The target is the ATP-dependent Clp protease adapter protein ClpS from Verrucomicrobiota.

Target sequence: MTTETAQAPVVAANPHVSPSPQSATELRFEGMWRVVVLNDPVNLMSYVVMVFKKVFGFDEQTARKRMLEVHEQGRSIVWSGQREKAEAYVFTLQQWHLTAVLEPDETH

Starting minibinder: SKANIGEPFSKPAQEHMDTIKMLKDRIIGYERKLKKAGEGEKAEIERRIRKLRRQLKIVVDKAIAQVDYDDAQQ

Here is the predicted structure of the unmutated complex.
Amino acid sequence: MTTETAQAPVVAANPHVSPSPQSATELRFEGMWRVVVLNDPVNLMSYVVMVFKKVFGFDEQTARKRMLEVHEQGRSIVWSGQREKAEAYVFTLQQWHLTAVLEPDETH
Amino acid sequence: SKANIGEPFSKPAQEHMDTIKMLKDRIIGYERKLKKAGEGEKAEIERRIRKLRRQLKIVVDKAIAQVDYDDAQQ
């Protein structure tokens, strides 16, 4: 019993948990999307910090933390929410010449 | 908030953004050339990249200052 889908005793709910955990996650997933900034070998760190502050309203400390995640880990999740708004954020970040992508939010 | 999505740049800020894109595109082009360069070519290509990165820093600093100024006027 290594997956959450295999915890049958707690699934006293009903046999229609035919939805795998993926089906339940899929309902949340359609309502939640990640805006992800990827590392860009050309962008200056100070520029990325400024963009994060302007686009998301981050304070300096938060913007620097997210920028360091991009620099050190190759990516940072900078926003999560409804798909339409996440798409608008990705477009806006691209207008600022950052590398940004949209991802489904897979957290439970 | 909505104020951060789709907000137009001031004209001076937009000019800096256009220059940033142009400089980034040139740097990317030279980095691709560097990957394919013979040993005798690498030093000159690297020198050009360093010059472009210095120029990019200058324009980025100007863009930051301009955006800060624009924000203070709101």
């Amino acid at each position: 019993m290594t997956t959450e889908t295999a915890q049958a005793p707690v699934v006293a709910a009903n046999p229609h948990v035919s939805p795998s955990p993926q089906s339940a996650t899929e309902l949340r997933f359609e309502g939640m999307w990640r805006v992800v900034v990827l590392n860009d070998p050309v962008n200056l760190m100070s520029y990325v910090v400024m963009v994060f502050k302007k686009v998301f309203g981050f304070d300096e400390q938060t913007a620097r933390k997210r920028m360091l995640e991009v620099h050190e880990q190759g990516r940072s999740i900078v926003w999560s929410g409804q798909r339409e708004k996440a798409e608008a954020y990705v477009f806006t970040l691209q207008q600022w010449h950052l590398t940004a992508v949209l991802e489904p939010d897979e957290t439970h | 908030s909505k104020a951060n999505i789709g907000e137009p740049f001031s004209k001076p800020a937009q000019e800096h953004m256009d220059t940033i894109k142009m400089l980034k595109d040139r740097i990317i082009g030279y980095e691709r050339k560097l990957k394919k360069a013979g040993e005798g070519e690498k030093a000159e290509i690297e020198r050009r990249i360093r010059k472009l990165r210095r120029q990019l820093k200058i324009v980025v600093d100007k863009a930051i200052a301009q955006v800060d100024y624009d924000d203070a006027q709101q």

Every structure and binding outcome here is predicted by computation, not measured.

## Candidate 1

Met17Trp + Lys57Leu yields a binder predicted to grip the target far less firmly than the starting design does. Met17, on the binder's first helix, lies against the target's Trp96 and His97, while Lys57, on the second, rests on target Leu44. The edited binder cannot be placed reliably. Tryptophan may be too bulky at 17, but either edit could be responsible.

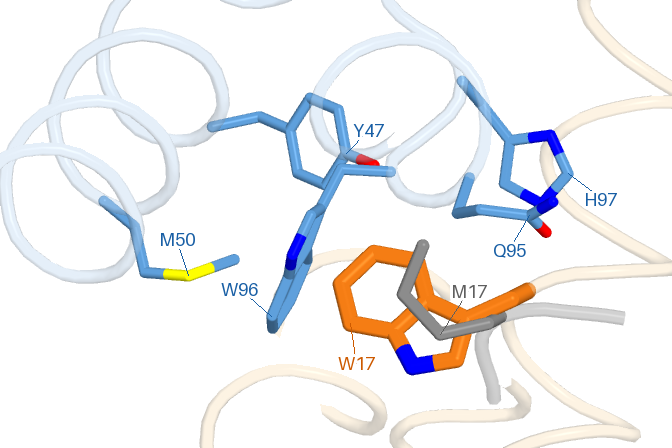
Met17Trp near target Tyr47, Met50, Gln95, Trp96 and His97, with the old side chain gray, the new one orange and target residues blue. Each close-up shows one of several predicted models, with close polar atoms joined by dashes; the description keeps to bonds found in a majority of the models.

## Candidate 2

The predicted affinity of Asn4Glu + Lys21Thr + Leu56Phe comes out far behind the start. Glu4 loses the loop asparagine's faint contacts, Thr21 trades packing against target His97 for a hydrogen bond to it, and Phe56 reaches target Leu44 where leucine only grazed target Val42. The new contacts may not make up for the long lysine side chain lying against the histidine.

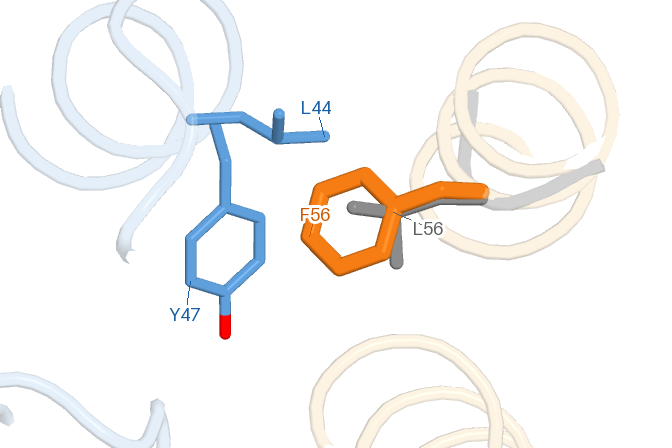
Leu56Phe near target Leu44 and Tyr47, with the old binder overlaid on the new pose.

## Candidate 3

For Glu31Phe + Asp71Phe, the computed binding outcome against the start is a wash. Binder position 31 stays at the fringe, brushing the target's Val42 and now Pro41. Phe71 gives up the aspartate's salt bridge to target Lys54 and finds no steady replacement, which suggests that this bridge is dispensable here.

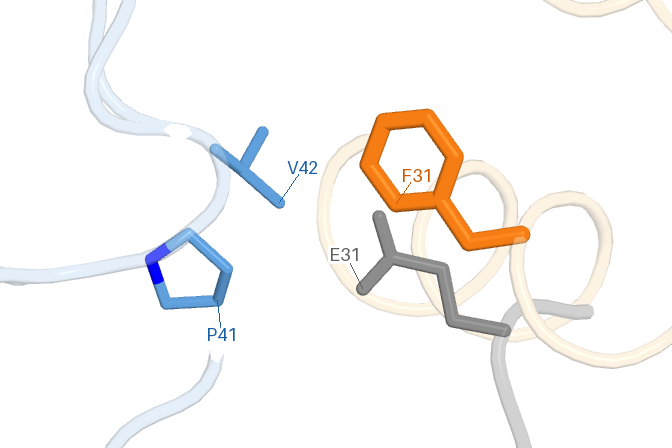
Glu31Phe beside target Pro41 and Val42.

## Candidate 4

The binder bearing Lys21Tyr + Val67Asp is expected to engage the target less tightly than the start. Tyr21 still leans on target His97. Val67 touched both Lys54 and Trp96 of the target; aspartate leaves the tryptophan and forms a salt bridge with the lysine, while binder Asp68 loses its own. One bridge thus replaces another, and the cost could lie with either edit.

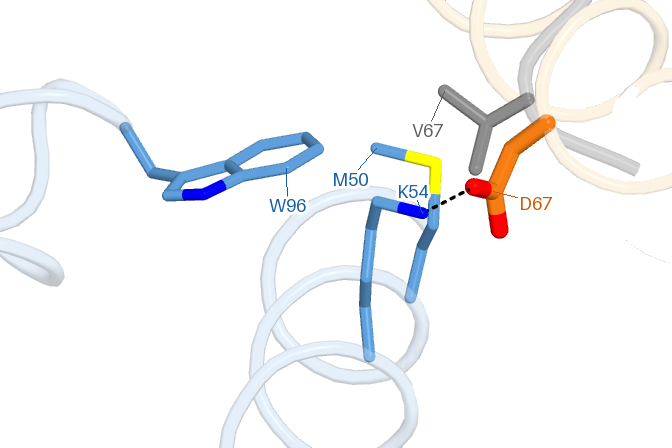
Val67Asp with target Met50, Lys54 and Trp96.

## Candidate 5

With Phe9Glu + Val60Trp, predicted binding deteriorates sharply from the start. Binder Phe9 originally sits against target Trp96, and binder Val60 against target Leu44 and Tyr47. No dependable complex emerges for the variant. A charge beside the target's tryptophan and a large ring in a valine's space are both plausible causes.

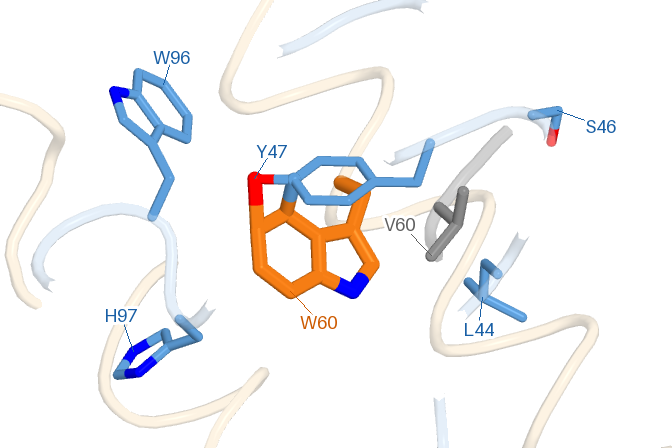
Val60Trp with target Leu44, Ser46, Tyr47, Trp96 and His97.

## Candidate 6

The edits are Lys21Asn + Asp71Pro, and modelled affinity falls far below that of the start. They replace binder residues that met the target's His97 and Lys54, respectively, and the new arrangement is too uncertain to read. Asparagine offers less packing surface than lysine, and proline could disturb the end of the second helix.

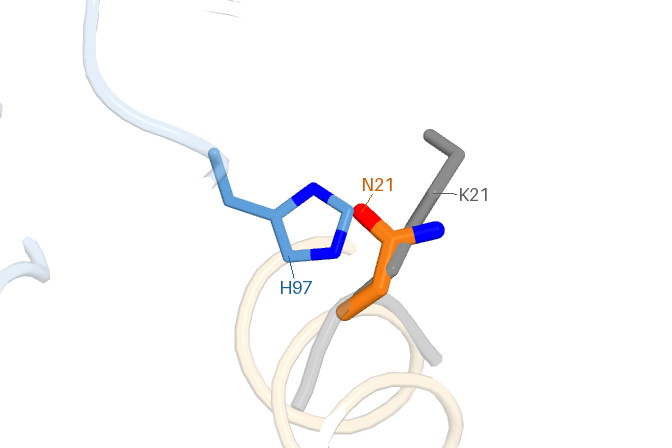
Lys21Asn beside target His97.

## Candidate 7

Ile5Asp + Met17Thr gives a binder predicted to hold the target about as firmly as the start. Asp5 abandons the patch isoleucine covered, the target's Lys85, Ala88 and Tyr89. Thr17 keeps contact with target Trp96 and the backbone hydrogen bond to target His97, though it no longer packs against that histidine. The binder shifts, its Lys24 settling against target Asn43 and its Val67 against target Met50, which may offset the losses.

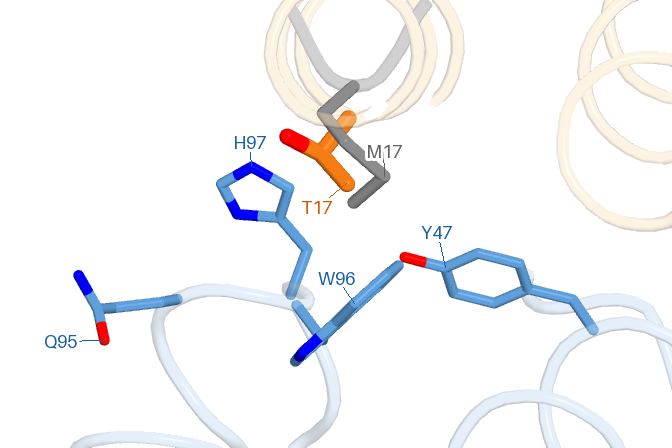
Met17Thr with target Tyr47, Gln95, Trp96 and His97.

## Candidate 8

In computed affinity, Asn4Tyr + Arg53Lys comes out roughly even with the start. Tyr4 finds no lasting partner where asparagine had only glancing ones. Lys53 drops the arginine's hydrogen bond to the backbone of target Pro41, so that bond appears to contribute little.

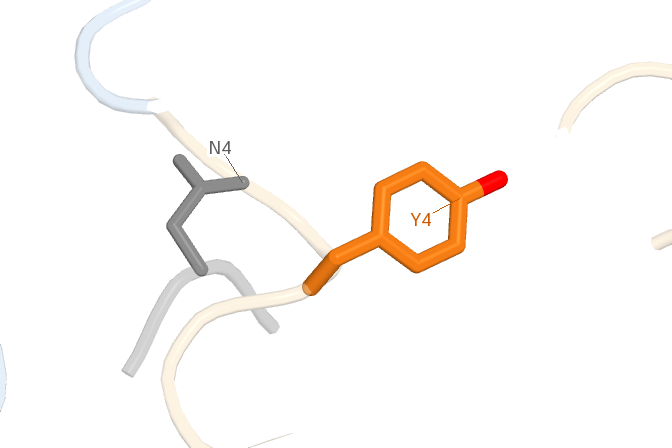
Asn4Tyr, with the old binder overlaid on the new pose and no target residue near enough to draw.

## Candidate 9

The predicted result of Phe9Leu + Lys21Val + Asp71Gln is a large loss of binding relative to the start. Leu9 and Val21 keep their target partners, Trp96 and His97, while Gln71 makes a hydrogen bond to target Lys54 in place of a salt bridge. Binder Met17 also loses its backbone hydrogen bond to target His97. Smaller side chains may seat the binder less well here, though the three edits cannot be separated.

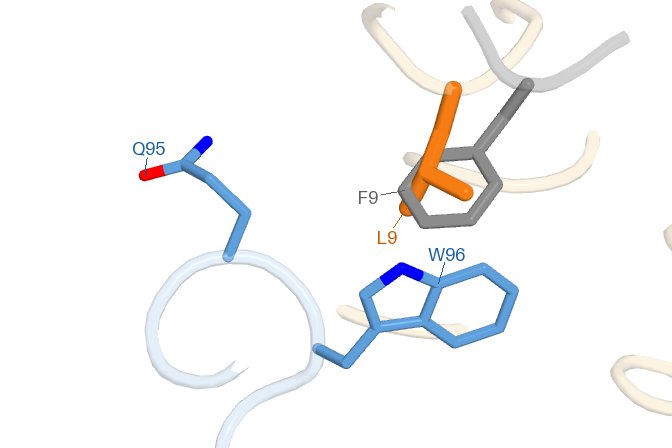
Phe9Leu beside target Gln95 and Trp96.

## Candidate 10

Carrying Lys21Leu + Lys24Val, the binder is modelled as engaging far less tightly than the start. Binder Lys24 ties two target loops together: it forms a salt bridge with their Asp40, lies against Val42, and hydrogen-bonds to Asn43 and the backbone of His97. A valine side chain can make none of those polar links, and the variant finds no convincing placement. That is a likely cause, although replacing Lys21 beside target His97 may also contribute.

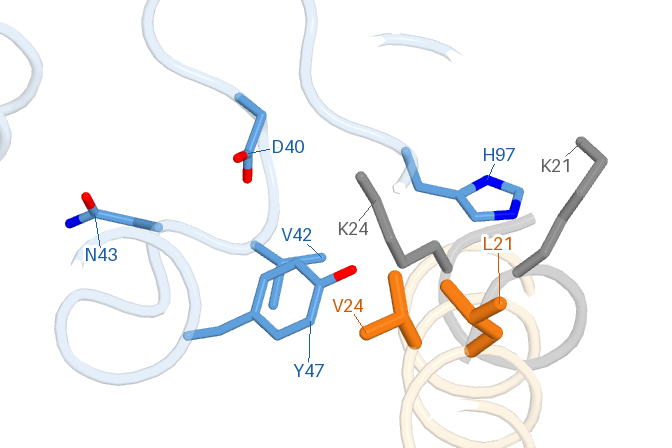
Lys24Val and Lys21Leu with target Asp40, Val42, Asn43, Tyr47 and His97.

## Candidate 11

For Ile5Met + Val67Glu, binding is expected to stay near the starting level. Met5 keeps the target's Lys85 and Tyr89 but not Ala88. Glu67 exchanges target Trp96 for Met50 and takes over the salt bridge to target Lys54 from binder Asp68. An acid can therefore be tolerated at 67, with no evident benefit. The start remains the best design so far.

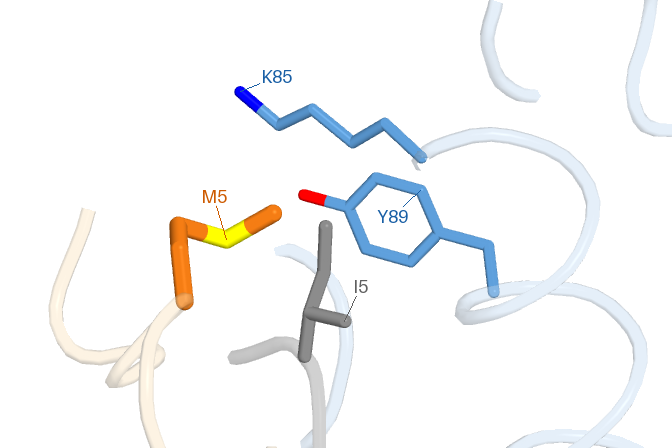
Ile5Met near target Lys85 and Tyr89, with the old binder overlaid on the new pose.

## Candidate 12

With Ile5Tyr + Met17Ser + Ile20Gln, predicted affinity drops far below the start. Tyr5 leaves the patch around target Tyr89. Ser17 hydrogen-bonds to target His97 but loses target Trp96, while Gln20 keeps its contact with that histidine and adds target Tyr47. Making three hydrophobic side chains more polar probably costs more than the new contacts return.

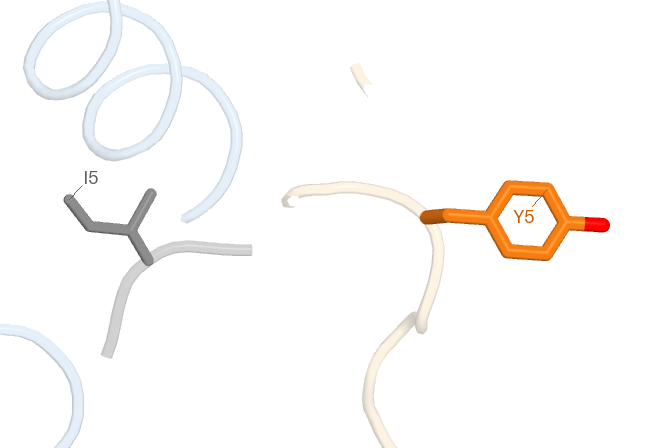
Ile5Tyr, with the old binder overlaid on the new pose and no target residue within drawing range.

## Candidate 13

Met17Leu + Ile28Met + Glu31Met yields a binder predicted to grip more firmly than the start. Leu17 preserves methionine's contacts with target Trp96 and His97, and Met28 stays on target Val42. Met31 settles against target Pro41, whereas glutamate only skimmed the neighbouring valine, and binder Asn4 gains a hydrogen bond to the backbone of target Lys54. Better nonpolar cover of the target's Pro41 and Val42 may explain the gain, but no edit is isolated. All three carry forward.

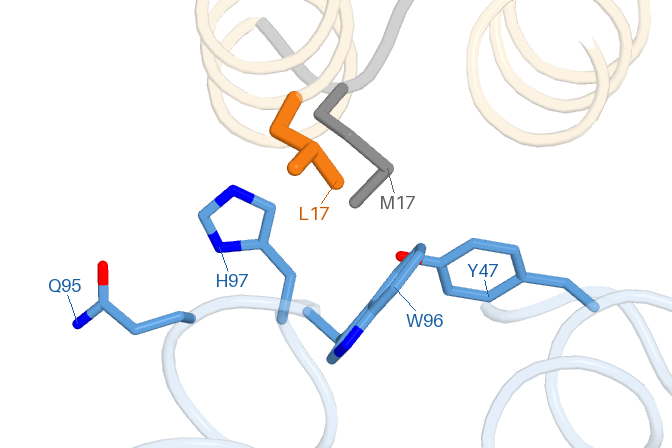
Met17Leu with target Tyr47, Gln95, Trp96 and His97.

## Candidate 14

The modelled affinity of Ile5Leu + Ile64His comes out ahead of the best design so far. In that design, Ile5 touches the target's Ala88 and Tyr89; leucine reaches Lys85 as well. His64 lies against target Met50, just as isoleucine did. Leucine may fit its patch better, though such small differences explain the result only partly. Both edits are kept.

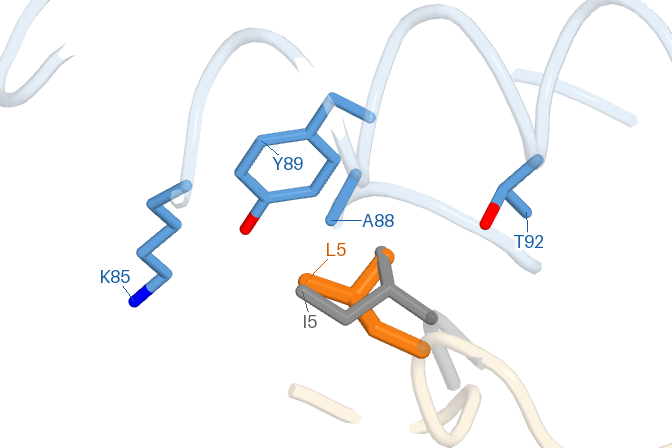
Ile5Leu with target Lys85, Ala88, Tyr89 and Thr92.

## Candidate 15

Ala3Gly + Lys21Asp is a wash in predicted binding against the best design so far. Gly3 loses only a fleeting touch on target Val55. Asp21 still rests against target His97, although binder Ile20 no longer does. A positive charge at 21 thus seems unnecessary, at least in this background. Neither edit is retained.

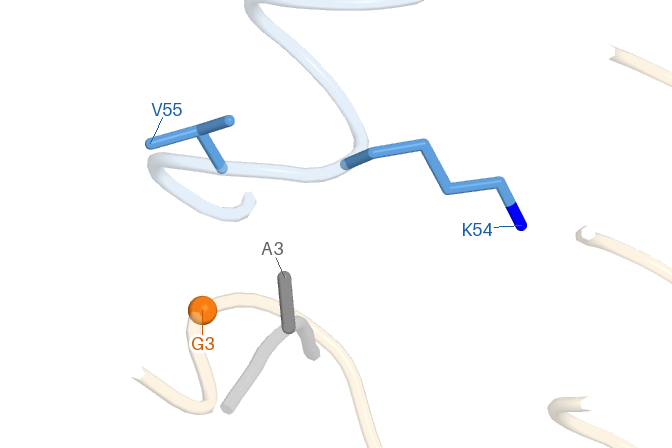
Ala3Gly near target Lys54 and Val55.

## Candidate 16

The binder with Met28Tyr + Val67Ala is predicted to engage more tightly than the best design so far. Met28 lay against target Pro41 and Val42; tyrosine keeps the valine and adds a hydrogen bond to target Asp40. Ala67 stays against target Lys54 but lets go of target Trp96. A ring tipped with a hydroxyl plausibly suits a loop that is both nonpolar and acidic, although the gain belongs to the pair. Both carry forward.

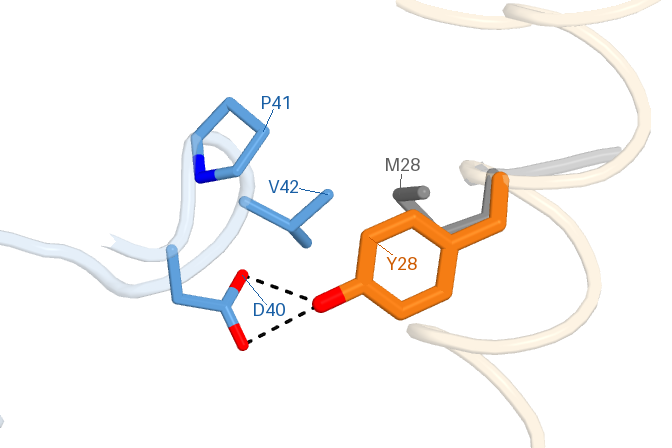
Met28Tyr with target Asp40, Pro41 and Val42.

## Candidate 17

For Lys21Thr + His64Phe, computed binding deteriorates greatly from the best design so far. Thr21 again hydrogen-bonds to target His97 instead of packing against it. Phe64 spreads beyond the target's Met50 to its Tyr47, Val51, Lys54 and Trp96, but binder Ile20 comes off target Tyr47 and binder Val60 off target Leu44. The ring may wedge the interface out of position, or threonine may be the liability.

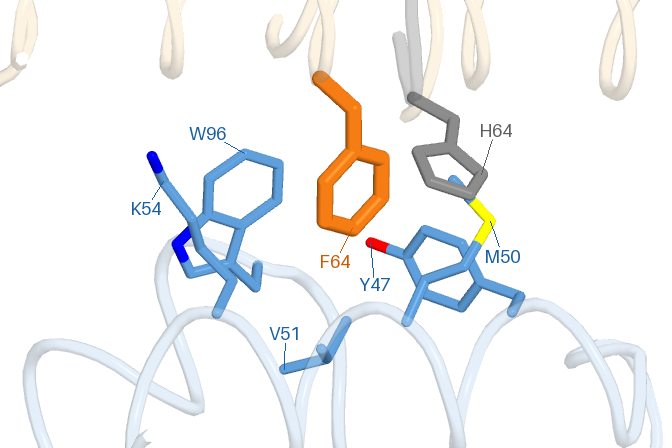
His64Phe with target Tyr47, Met50, Val51, Lys54 and Trp96.

## Candidate 18

The edits are Leu5Phe + Asp71Leu, and expected affinity falls far below the best design so far. Phe5 loses leucine's hold on the target's Lys85, Ala88 and Tyr89, and Leu71 loses the salt bridge to target Lys54. Earlier candidates tolerated each loss separately, so the cost may come from combining them or from the changed background.

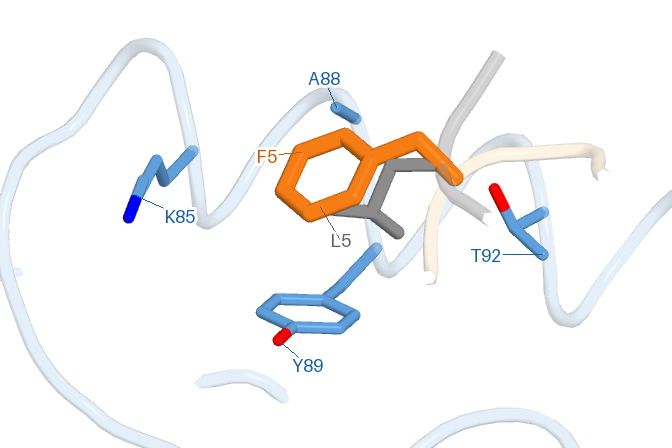
Leu5Phe with target Lys85, Ala88, Tyr89 and Thr92.

## The final design and what the target wants

Candidate 16 is the best overall, with predicted binding far better than the start. Relative to the starting sequence, it carries Ile5Leu + Met17Leu + Ile28Tyr + Glu31Met + Ile64His + Val67Ala.

Final sequence: SKANLGEPFSKPAQEHLDTIKMLKDRIYGYMRKLKKAGEGEKAEIERRIRKLRRQLKIVVDKAHAQADYDDAQQ

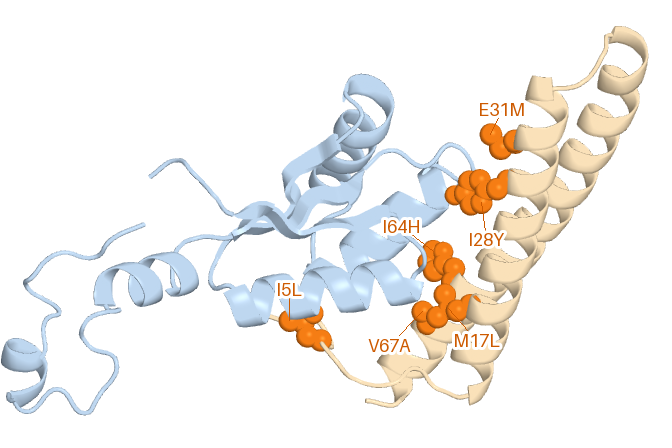
The whole final complex, with the target pale blue, the binder pale orange and side chains that differ from the start as orange spheres.

The predictions favor a first helix that joins the target's loop from Asp40 to Asn43 to its Trp96 and His97. Binder Lys24 supplies the polar links, for which a long, positive side chain seems well suited. Around it, binder Ile27, Tyr28 and Met31 cover target Pro41 and Val42, with the tyrosine also hydrogen-bonding to target Asp40. The target's Trp96 and His97 appear to prefer hydrophobic neighbours: phenylalanine at binder position 9 and medium aliphatic residues at 17 and 20. Lysine is the safest choice at binder position 21, where every replacement except aspartate came with a predicted loss, always alongside other edits.

On the second helix, the favored design has Lys57 and a compact Val60 against target Leu44, His64 against target Met50, and a small Ala67 with acidic Asp68 and Asp71 around target Lys54. Another acid at 67 only relocates a salt bridge. In the binder's opening loop, leucine at 5 is favored for the target's Lys85, Ala88 and Tyr89, a patch that neither tyrosine nor phenylalanine holds.

The predictions argue against removing binder Lys24, putting a charge at 9, or adding large rings such as tryptophan at 17 or 60 and phenylalanine at 64, even where they touch more of the target. Because every candidate combines edits, these preferences for individual positions remain inferences.